# Tuning a helical minibinder against a Streptomyces CdiI domain protein

Our target is a CdiI immunity protein domain-containing protein from Streptomyces, represented by this sequence: MLDRPALLADHIRRSVAEGLVPAPASPATHGEWHACFPELGQFLGGWFSQDMPDEFDGHEAAVDDYAATTDRRLVARLVGETRELPALGLDEAEYAVGVAELGMEVEVLAPYGPSGWPALVAARLG

Our starting binder has 66 residues: STLFPYLYEKFKSGNYSEEERKEMIELAREMEEVAEVLIEEEEDEVAIDKLFRIKEILKYILKELN

This is the structural model for those sequences.
Amino acid sequence: MLDRPALLADHIRRSVAEGLVPAPASPATHGEWHACFPELGQFLGGWFSQDMPDEFDGHEAAVDDYAATTDRRLVARLVGETRELPALGLDEAEYAVGVAELGMEVEVLAPYGPSGWPALVAARLG
Amino acid sequence: STLFPYLYEKFKSGNYSEEERKEMIELAREMEEVAEVLIEEEEDEVAIDKLFRIKEILKYILKELN
Repeated sequence: MLDRPALLADHIRRSVAEGLVPAPASPATHGEWHACFPELGQFLGGWFSQDMPDEFDGHEAAVDDYAATTDRRLVARLVGETRELPALGLDEAEYAVGVAELGMEVEVLAPYGPSGWPALVAARLG
Repeated sequence: STLFPYLYEKFKSGNYSEEERKEMIELAREMEEVAEVLIEEEEDEVAIDKLFRIKEILKYILKELN
């Protein structure tokens, strides 16, 4: 007989193996954005705050510092979260809202815009 | 079916008693702790990504139910 933690582990593993892990619904509130994309929130808030120009020589330097100082499993989580964004069907204005809600306080890297820049991040780190 | 999709669908429905809410909180706490252990044990990047998704949904459920 499995103890309760082992039984729950079995249930979680089966959810993963069977593809029964829901994609995030389109977030509407600040809290929903962070619940759906927590590692994106850590990344954008931590490396792309208003202090970013004082700490790094541009966006790519900040991205590289994140990758160099962050657990590889969390970097993989960030890439996964970023790759899930297109499934939400957002237009450019909605992408801009999401990026801001997740804590980005600087302009996205020109010329990529709000949708292109997260895709560039996923490509650079994936 | 498994307990995680059941819990999440029940949470999204908003259709649960006060007693059910307390049970959902306890289950979500337990599942989050187990998911953390599984993440530490897992080597497959796709599986790790899905485990993180489950964990974050559970944290969101806990935040909203408390």

The site is mostly helical. The target's Leu8, Ala9 and Ile12 offer a nonpolar patch to the binder's second helix, while its His11 and Ser15 meet the binder's N-terminus. A target loop presents Val21, Pro22 and Pro24, and a charged stretch carries Arg72, Arg73, Arg77 and Glu84.

Every structure and outcome here is a computed view of the interface, not a laboratory finding. Each mutant is made from the best design so far, which we call the working design.

## Glu30 to His

If we change Glu30 to His, the binder is predicted to bind the target worse. Glu30, in the second helix, rests against the target's Arg4 and Leu8 and forms a salt bridge with that arginine. The mutant has no reliable placement on the target, but a mostly neutral histidine probably cannot replace the charge pairing.

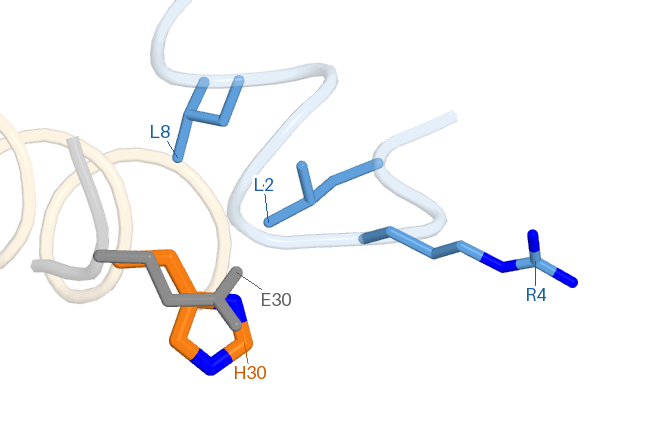
Glu30 to His, with the old side chain gray, the new one orange, and target residues Leu2, Arg4 and Leu8 blue. Each close-up shows one of several predicted models, with close polar atoms joined by dashes; the description keeps to bonds found in a majority of the models.

## Arg53 to Asp

The Arg53 to Asp mutant underperforms the working design in predicted binding. From the third helix, Arg53 lies against the target's Val21 and Pro24, hydrogen-bonds to the backbone of Cys36 and pairs with Glu84, though it also sits near the positive Arg77. The new contacts are uncertain. Aspartate presumably lacks the reach, and it brings a negative charge toward Glu84.

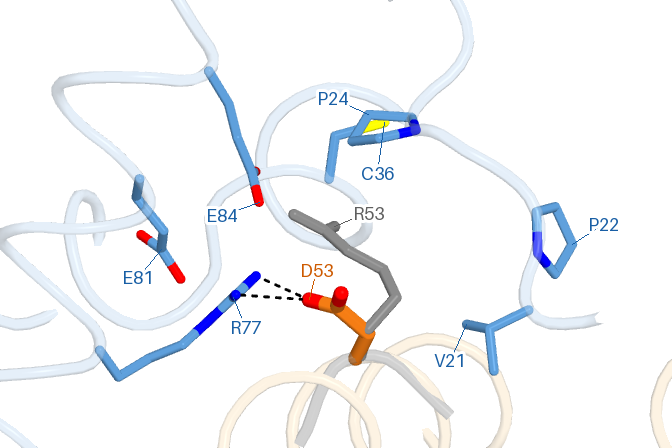
Arg53 to Asp, among target residues including Val21, Pro24, Cys36 and Glu84.

## Glu40 to Pro

Glu40 to Pro makes for a worse binder in the prediction. Glu40, near the end of the second helix, only grazes the target's Arg73, so lost contacts explain little. Proline lacks the backbone NH used in helical hydrogen bonds, and a distorted helix end may be why this mutant finds no convincing fit.

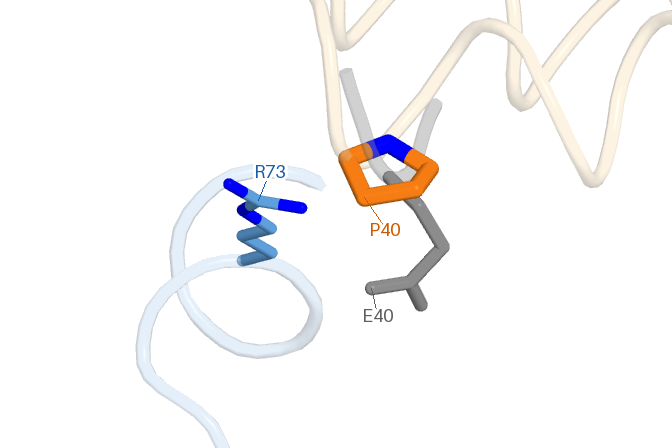
Glu40 to Pro, overlaid on the earlier design's pose beside the target's Arg73.

## Val34 to Lys

Should we change Val34 to Lys, recognition of the target is expected to deteriorate. This second-helix valine nestles among the target's Pro5, Leu8, Ala9 and Ile12. We cannot place the lysine confidently, but a long, charged side chain seems ill suited to such close, nonpolar surroundings.

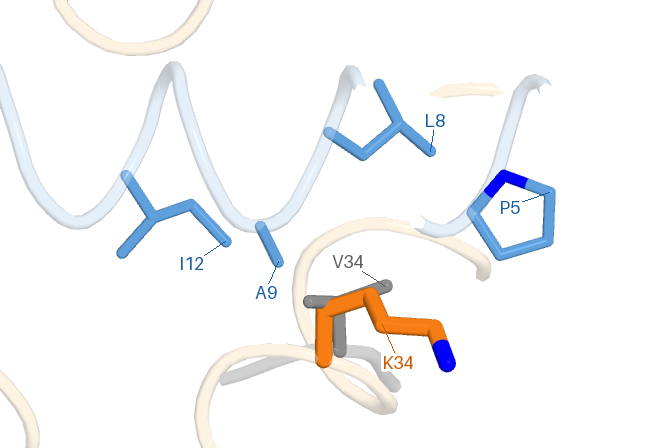
Val34 to Lys, with the target's Pro5, Leu8, Ala9 and Ile12.

## Arg53 to Gln

If we mutate Arg53 to Gln, modelled binding gets worse. Glutamine can still donate hydrogen bonds, but it is shorter than arginine and cannot form the salt bridge to the target's Glu84. Either difference could matter, and the mutant's arrangement is too uncertain to separate them.

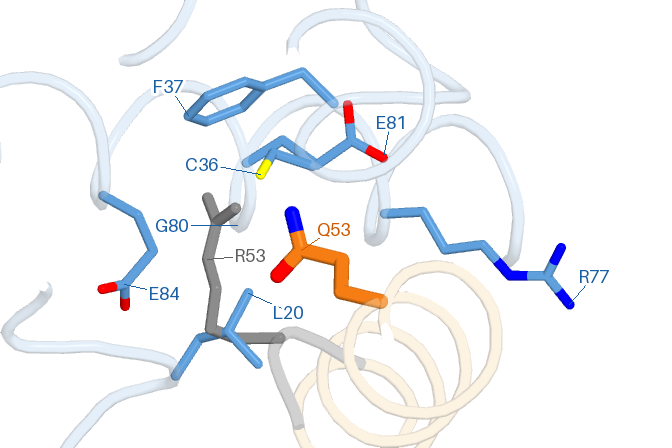
Arg53 to Gln, with target residues including Cys36, Arg77 and Glu84.

## Phe4 to Ser

The Phe4 to Ser mutant falls short of the working design in computed binding. Phe4, in the first helix, leans on the target's Pro22, and aromatic rings generally pair well with proline. No dependable complex emerges for serine, which likely offers too little nonpolar surface.

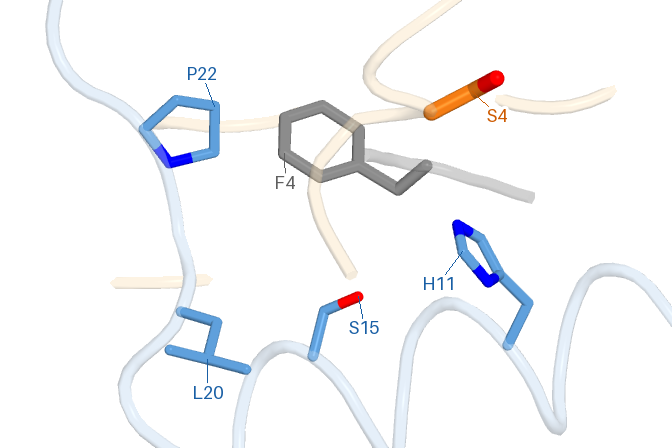
Phe4 to Ser, with the target's His11, Ser15, Leu20 and Pro22.

## Leu38 to Trp

Against this target, Leu38 to Trp makes for a worse predicted binder. Leu38 sits one turn beyond Val34 and touches the target's Ala9, Ile12 and Arg13. Tryptophan is also hydrophobic, so its bulk is the likelier problem, although its contacts remain unresolved.

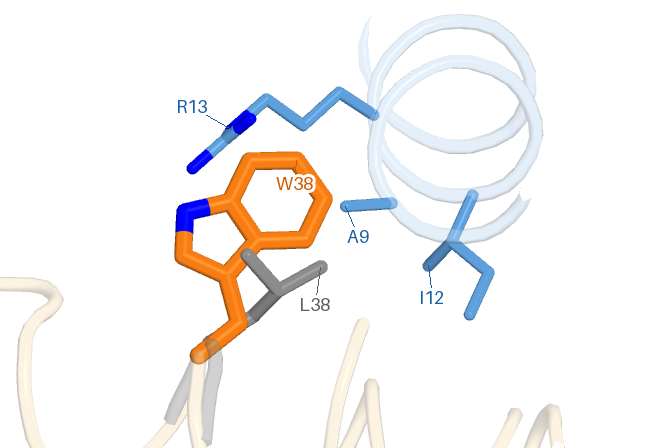
Leu38 to Trp, overlaid on the earlier design's pose with the target's Ala9, Ile12 and Arg13.

## Thr2 to Asn

Should we change Thr2 to Asn, recognition is predicted to improve. In the binder's N-terminal loop, threonine touches the target's His11 and Arg14 and hydrogen-bonds to Ser15. Asparagine gives up Arg14, keeps the other contacts and adds a hydrogen bond to the backbone of His11. The binder's Ser1 also gains a backbone hydrogen bond with Arg14.

Some packing disappears: the binder's Pro5, Lys50 and Tyr60 lose the target's Leu20, Val21 and Ala35, respectively. The new hydrogen bonds appear to outweigh that, and Asn2 joins the working design.

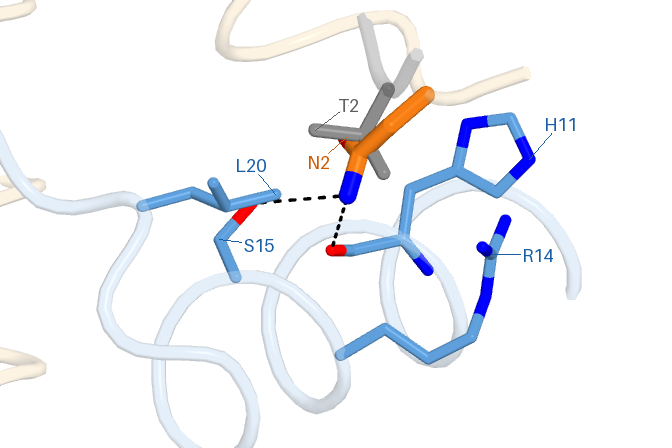
Thr2 to Asn, with the target's His11, Arg14, Ser15 and Leu20.

## Arg53 to His

If we change Arg53 to His, the binder is expected to bind less well. In the updated working design, arginine still lies against the target's Val21 and Pro24 and pairs with Glu84. The mutant's position is uncertain, but a short, largely uncharged ring probably cannot do both jobs.

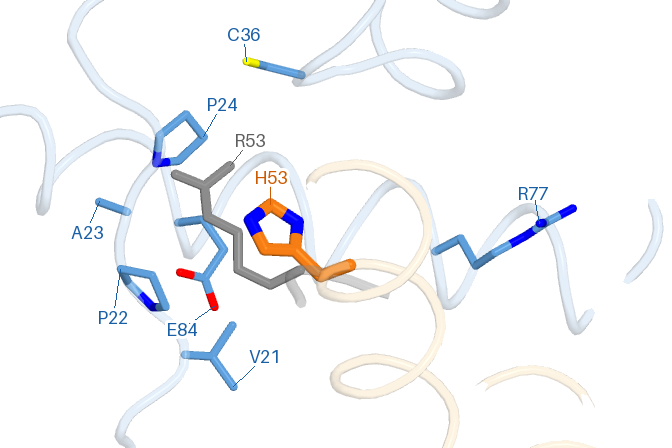
Arg53 to His, with target residues including Val21, Pro24 and Glu84.

## Glu64 to Arg

The Glu64 to Arg mutant's predicted binding falls far below that of the working design. Glu64, late in the third helix, has no lasting contact with the target, and the mutant has no trustworthy placement, so contacts do not explain this. Reversing the charge might disturb the binder itself or weaken its attraction to an arginine-rich site.

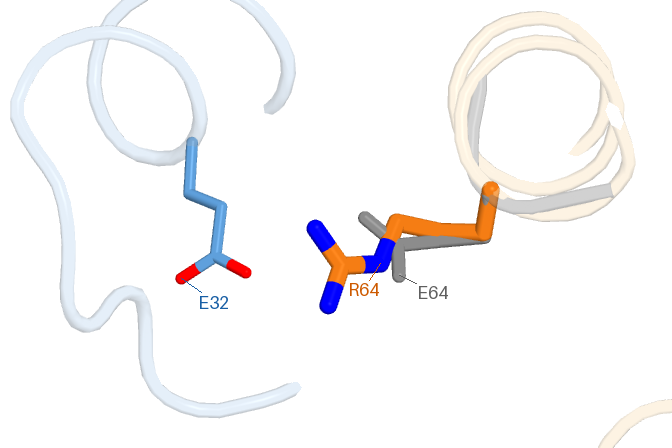
Glu64 to Arg, overlaid on the earlier design's pose with the target's Glu32.

## Asn2 to Asp

Asn2 to Asp makes for a far worse binder in the prediction, with no clear bound arrangement. The side chains have nearly the same shape, but only asparagine's can donate a hydrogen bond, as the original threonine's could. Losing that ability may undo the bonds to the target's Ser15 and His11 backbone, and the added charge may also be unwelcome.

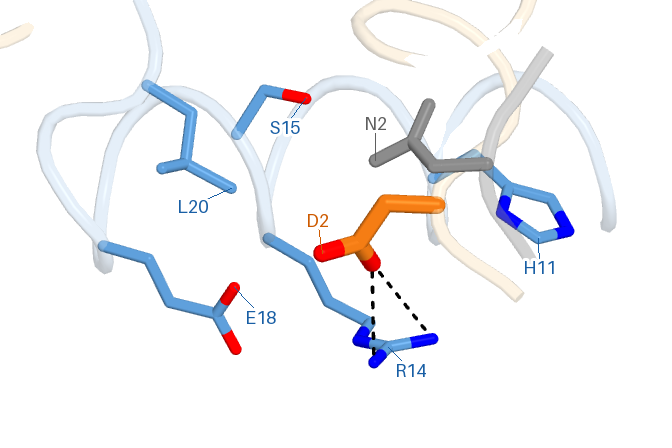
Asn2 to Asp, with target residues including His11, Ser15 and Glu18.

## Arg53 to Asn

Should we mutate Arg53 to Asn, modelled recognition deteriorates. We have no firm contacts for asparagine, but it seems too short to span the target's Val21, Pro24 and Glu84. Like aspartate, glutamine and histidine, it lacks arginine's combination of length and positive charge.

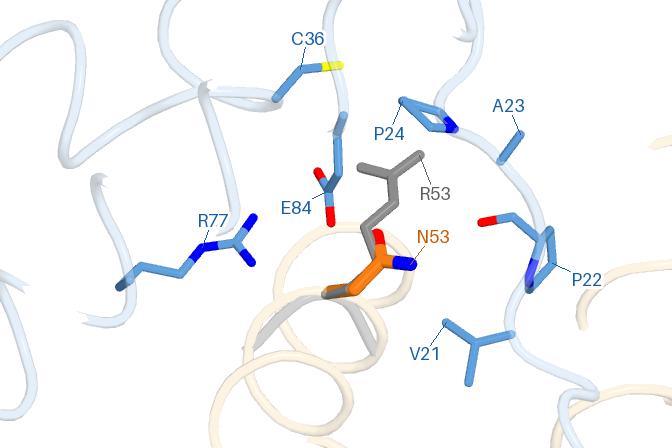
Arg53 to Asn, overlaid on the earlier design's pose with target residues including Val21, Pro24 and Glu84.

## Asp49 to Glu

If we change Asp49 to Glu, binding is predicted to worsen. Asp49, in the third helix, has mixed surroundings. It makes a salt bridge and a backbone hydrogen bond with the target's Arg77 and touches Gly80, yet lies near the negative Glu84. A longer acid might crowd this spot or increase the repulsion, though its placement is unsure.

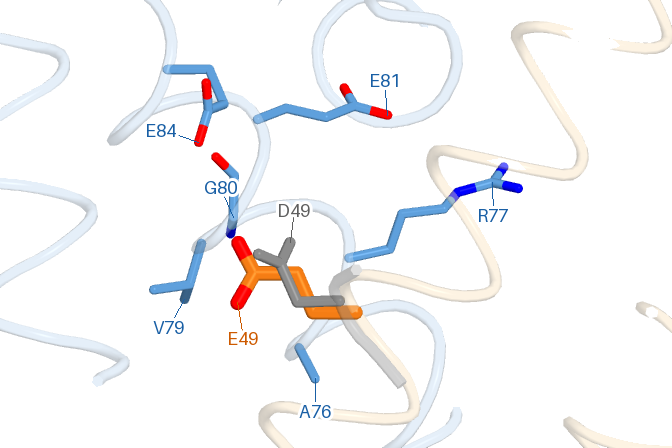
Asp49 to Glu, with target residues including Arg77, Gly80 and Glu84.

## Ile57 to Met

The Ile57 to Met mutant trails the working design in computed binding. Ile57 reaches from the third helix to the target's Pro22. Methionine keeps the nonpolar character but yields no settled fit, which suggests that isoleucine's stiffer, branched shape matters.

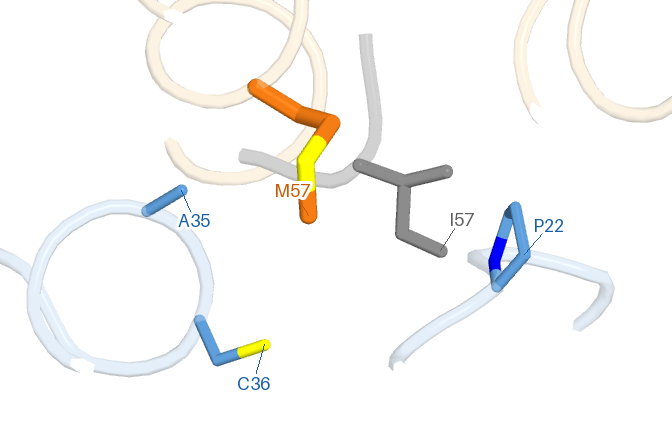
Ile57 to Met, with the target's Pro22, Ala35 and Cys36.

## Glu56 to Arg

Against the target, Glu56 to Arg is expected to make a far worse binder. This third-helix glutamate rests on the target's Pro38, a contact that hardly explains so large a drop, and arginine's contacts are undetermined. As with Glu64 to Arg, the charge reversal may be costly opposite a site with so many arginines.

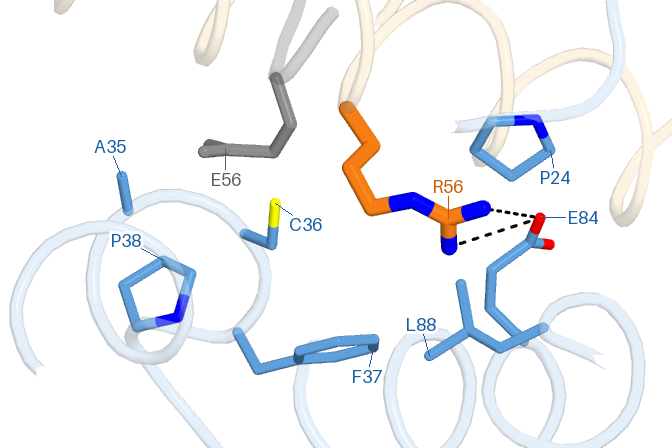
Glu56 to Arg, with target residues including Cys36, Pro38 and Glu84.

## Leu38 to Tyr

Should we change Leu38 to Tyr, predicted recognition deteriorates sharply. Leucine fits against the target's Ala9, Ile12 and Arg13, whereas the mutant cannot be positioned with confidence. Together with the tryptophan result, this suggests that large, flat rings suit this spot poorly.

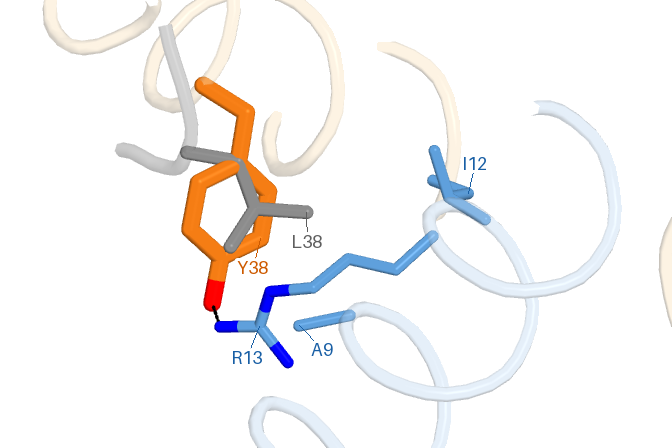
Leu38 to Tyr, with the target's Ala9, Ile12 and Arg13.

## Val34 to Leu

If we mutate Val34 to Leu, the binder is predicted to bind worse, and its fit becomes uncertain. Leucine is just one carbon larger and equally uncharged. Since both it and lysine lose ground, the space among the target's Pro5, Leu8, Ala9 and Ile12 probably calls for a compact side chain.

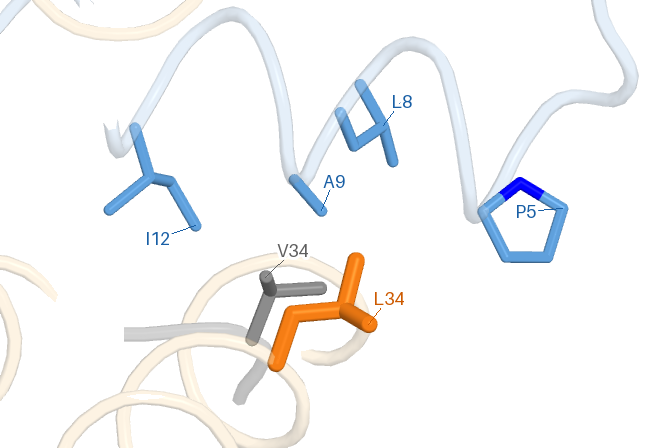
Val34 to Leu, with the target's Pro5, Leu8, Ala9 and Ile12.

## Glu45 to Asp

The Glu45 to Asp mutant far outperforms the working design in predicted binding. Near the start of the third helix, glutamate only brushes the target's Ala76. Aspartate settles against that alanine and forms a salt bridge with the target's Arg72. The charge is unchanged, so the shorter side chain apparently holds it in a more useful place. We carry Asp45 forward alongside Asn2.

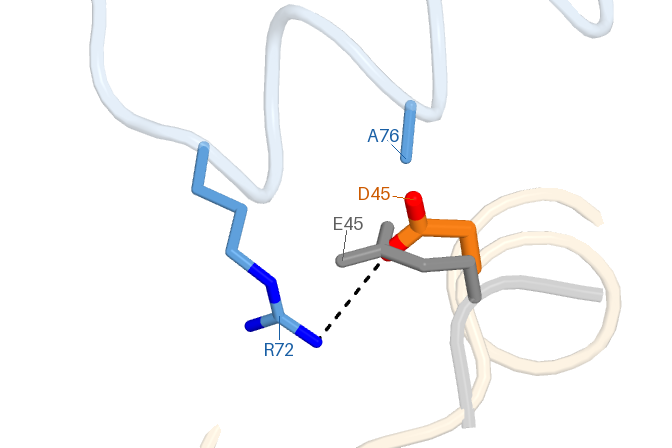
Glu45 to Asp, with the target's Arg72 and Ala76.

## Asp49 to Gly

Asp49 to Gly makes for a far better predicted binder. Aspartate touches the target's Arg77 and Gly80 and forms a salt bridge with that arginine, but sits close to the like-charged Glu84. Glycine sheds all of this and merely skims the target's Ala76.

Elsewhere, the binder's Arg53 regains its hydrogen bond to the target's Cys36 backbone and is no longer close to Arg77. The binder's Leu27 picks up the target's Leu8, while its Phe52 loses the target's Leu74. Relief of repulsion and crowding may be worth more than the salt bridge, which would also fit the poorer result with glutamate. Gly49 stays.

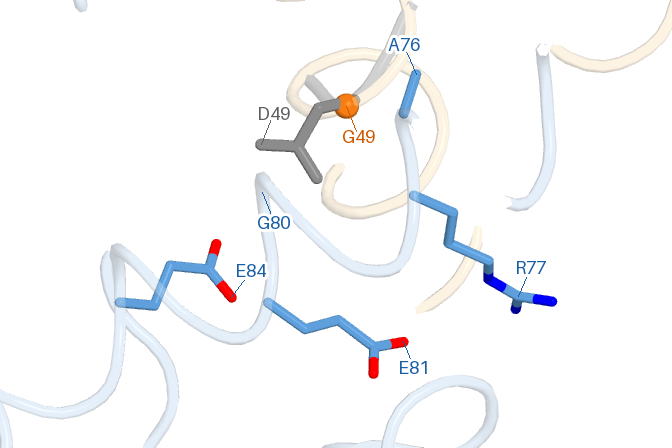
Asp49 to Gly, with target residues including Ala76, Arg77, Gly80 and Glu84.

## Thr2 to Asn, Glu45 to Asp and Asp49 to Gly together

The best design overall carries these three mutations: SNLFPYLYEKFKSGNYSEEERKEMIELAREMEEVAEVLIEEEEDDVAIGKLFRIKEILKYILKELN

It is predicted to bind far better than the starting design, and its interface is modelled with confidence.

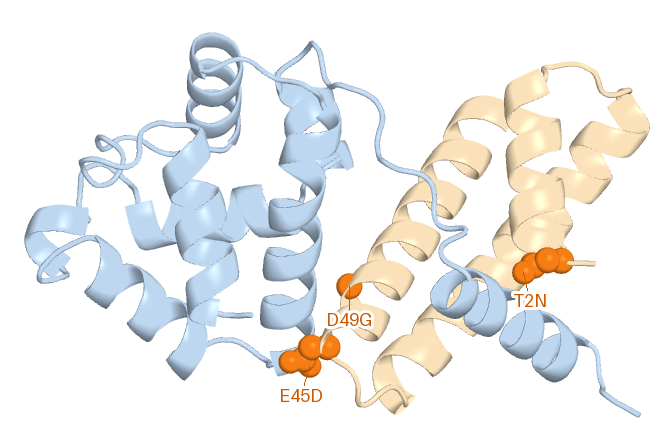
The final complex, with the target pale blue, the binder pale orange and the side chains that differ from the start as orange spheres.

So what does this target want? The predictions favor closely fitted nonpolar side chains on the binder's second helix, where Leu27, Met31, Val34 and Leu38 cover the patch around the target's Leu8 and Ile12. The binder's Phe4, Tyr8 and Ile57 supply aromatic and branched surfaces for the target's Pro22.

Around that core, they favor a neutral hydrogen-bond donor at binder position 2, with asparagine the best tried, and well-placed acids: the binder's Glu30, Glu41, Asp45 and Glu56 pair with the target's Arg4, Arg13, Arg72 and Arg77, respectively. Near the target's Glu84, they favor the long, positive Arg53 and the minimal Gly49 on the binder.

The predictions argue against larger side chains at binder position 34, aromatic rings at 38, proline at 40, acids at 2, 49 or 53, and arginine at 56 or 64. They also suggest caution with conservative swaps, since a single carbon can shift predicted binding in either direction.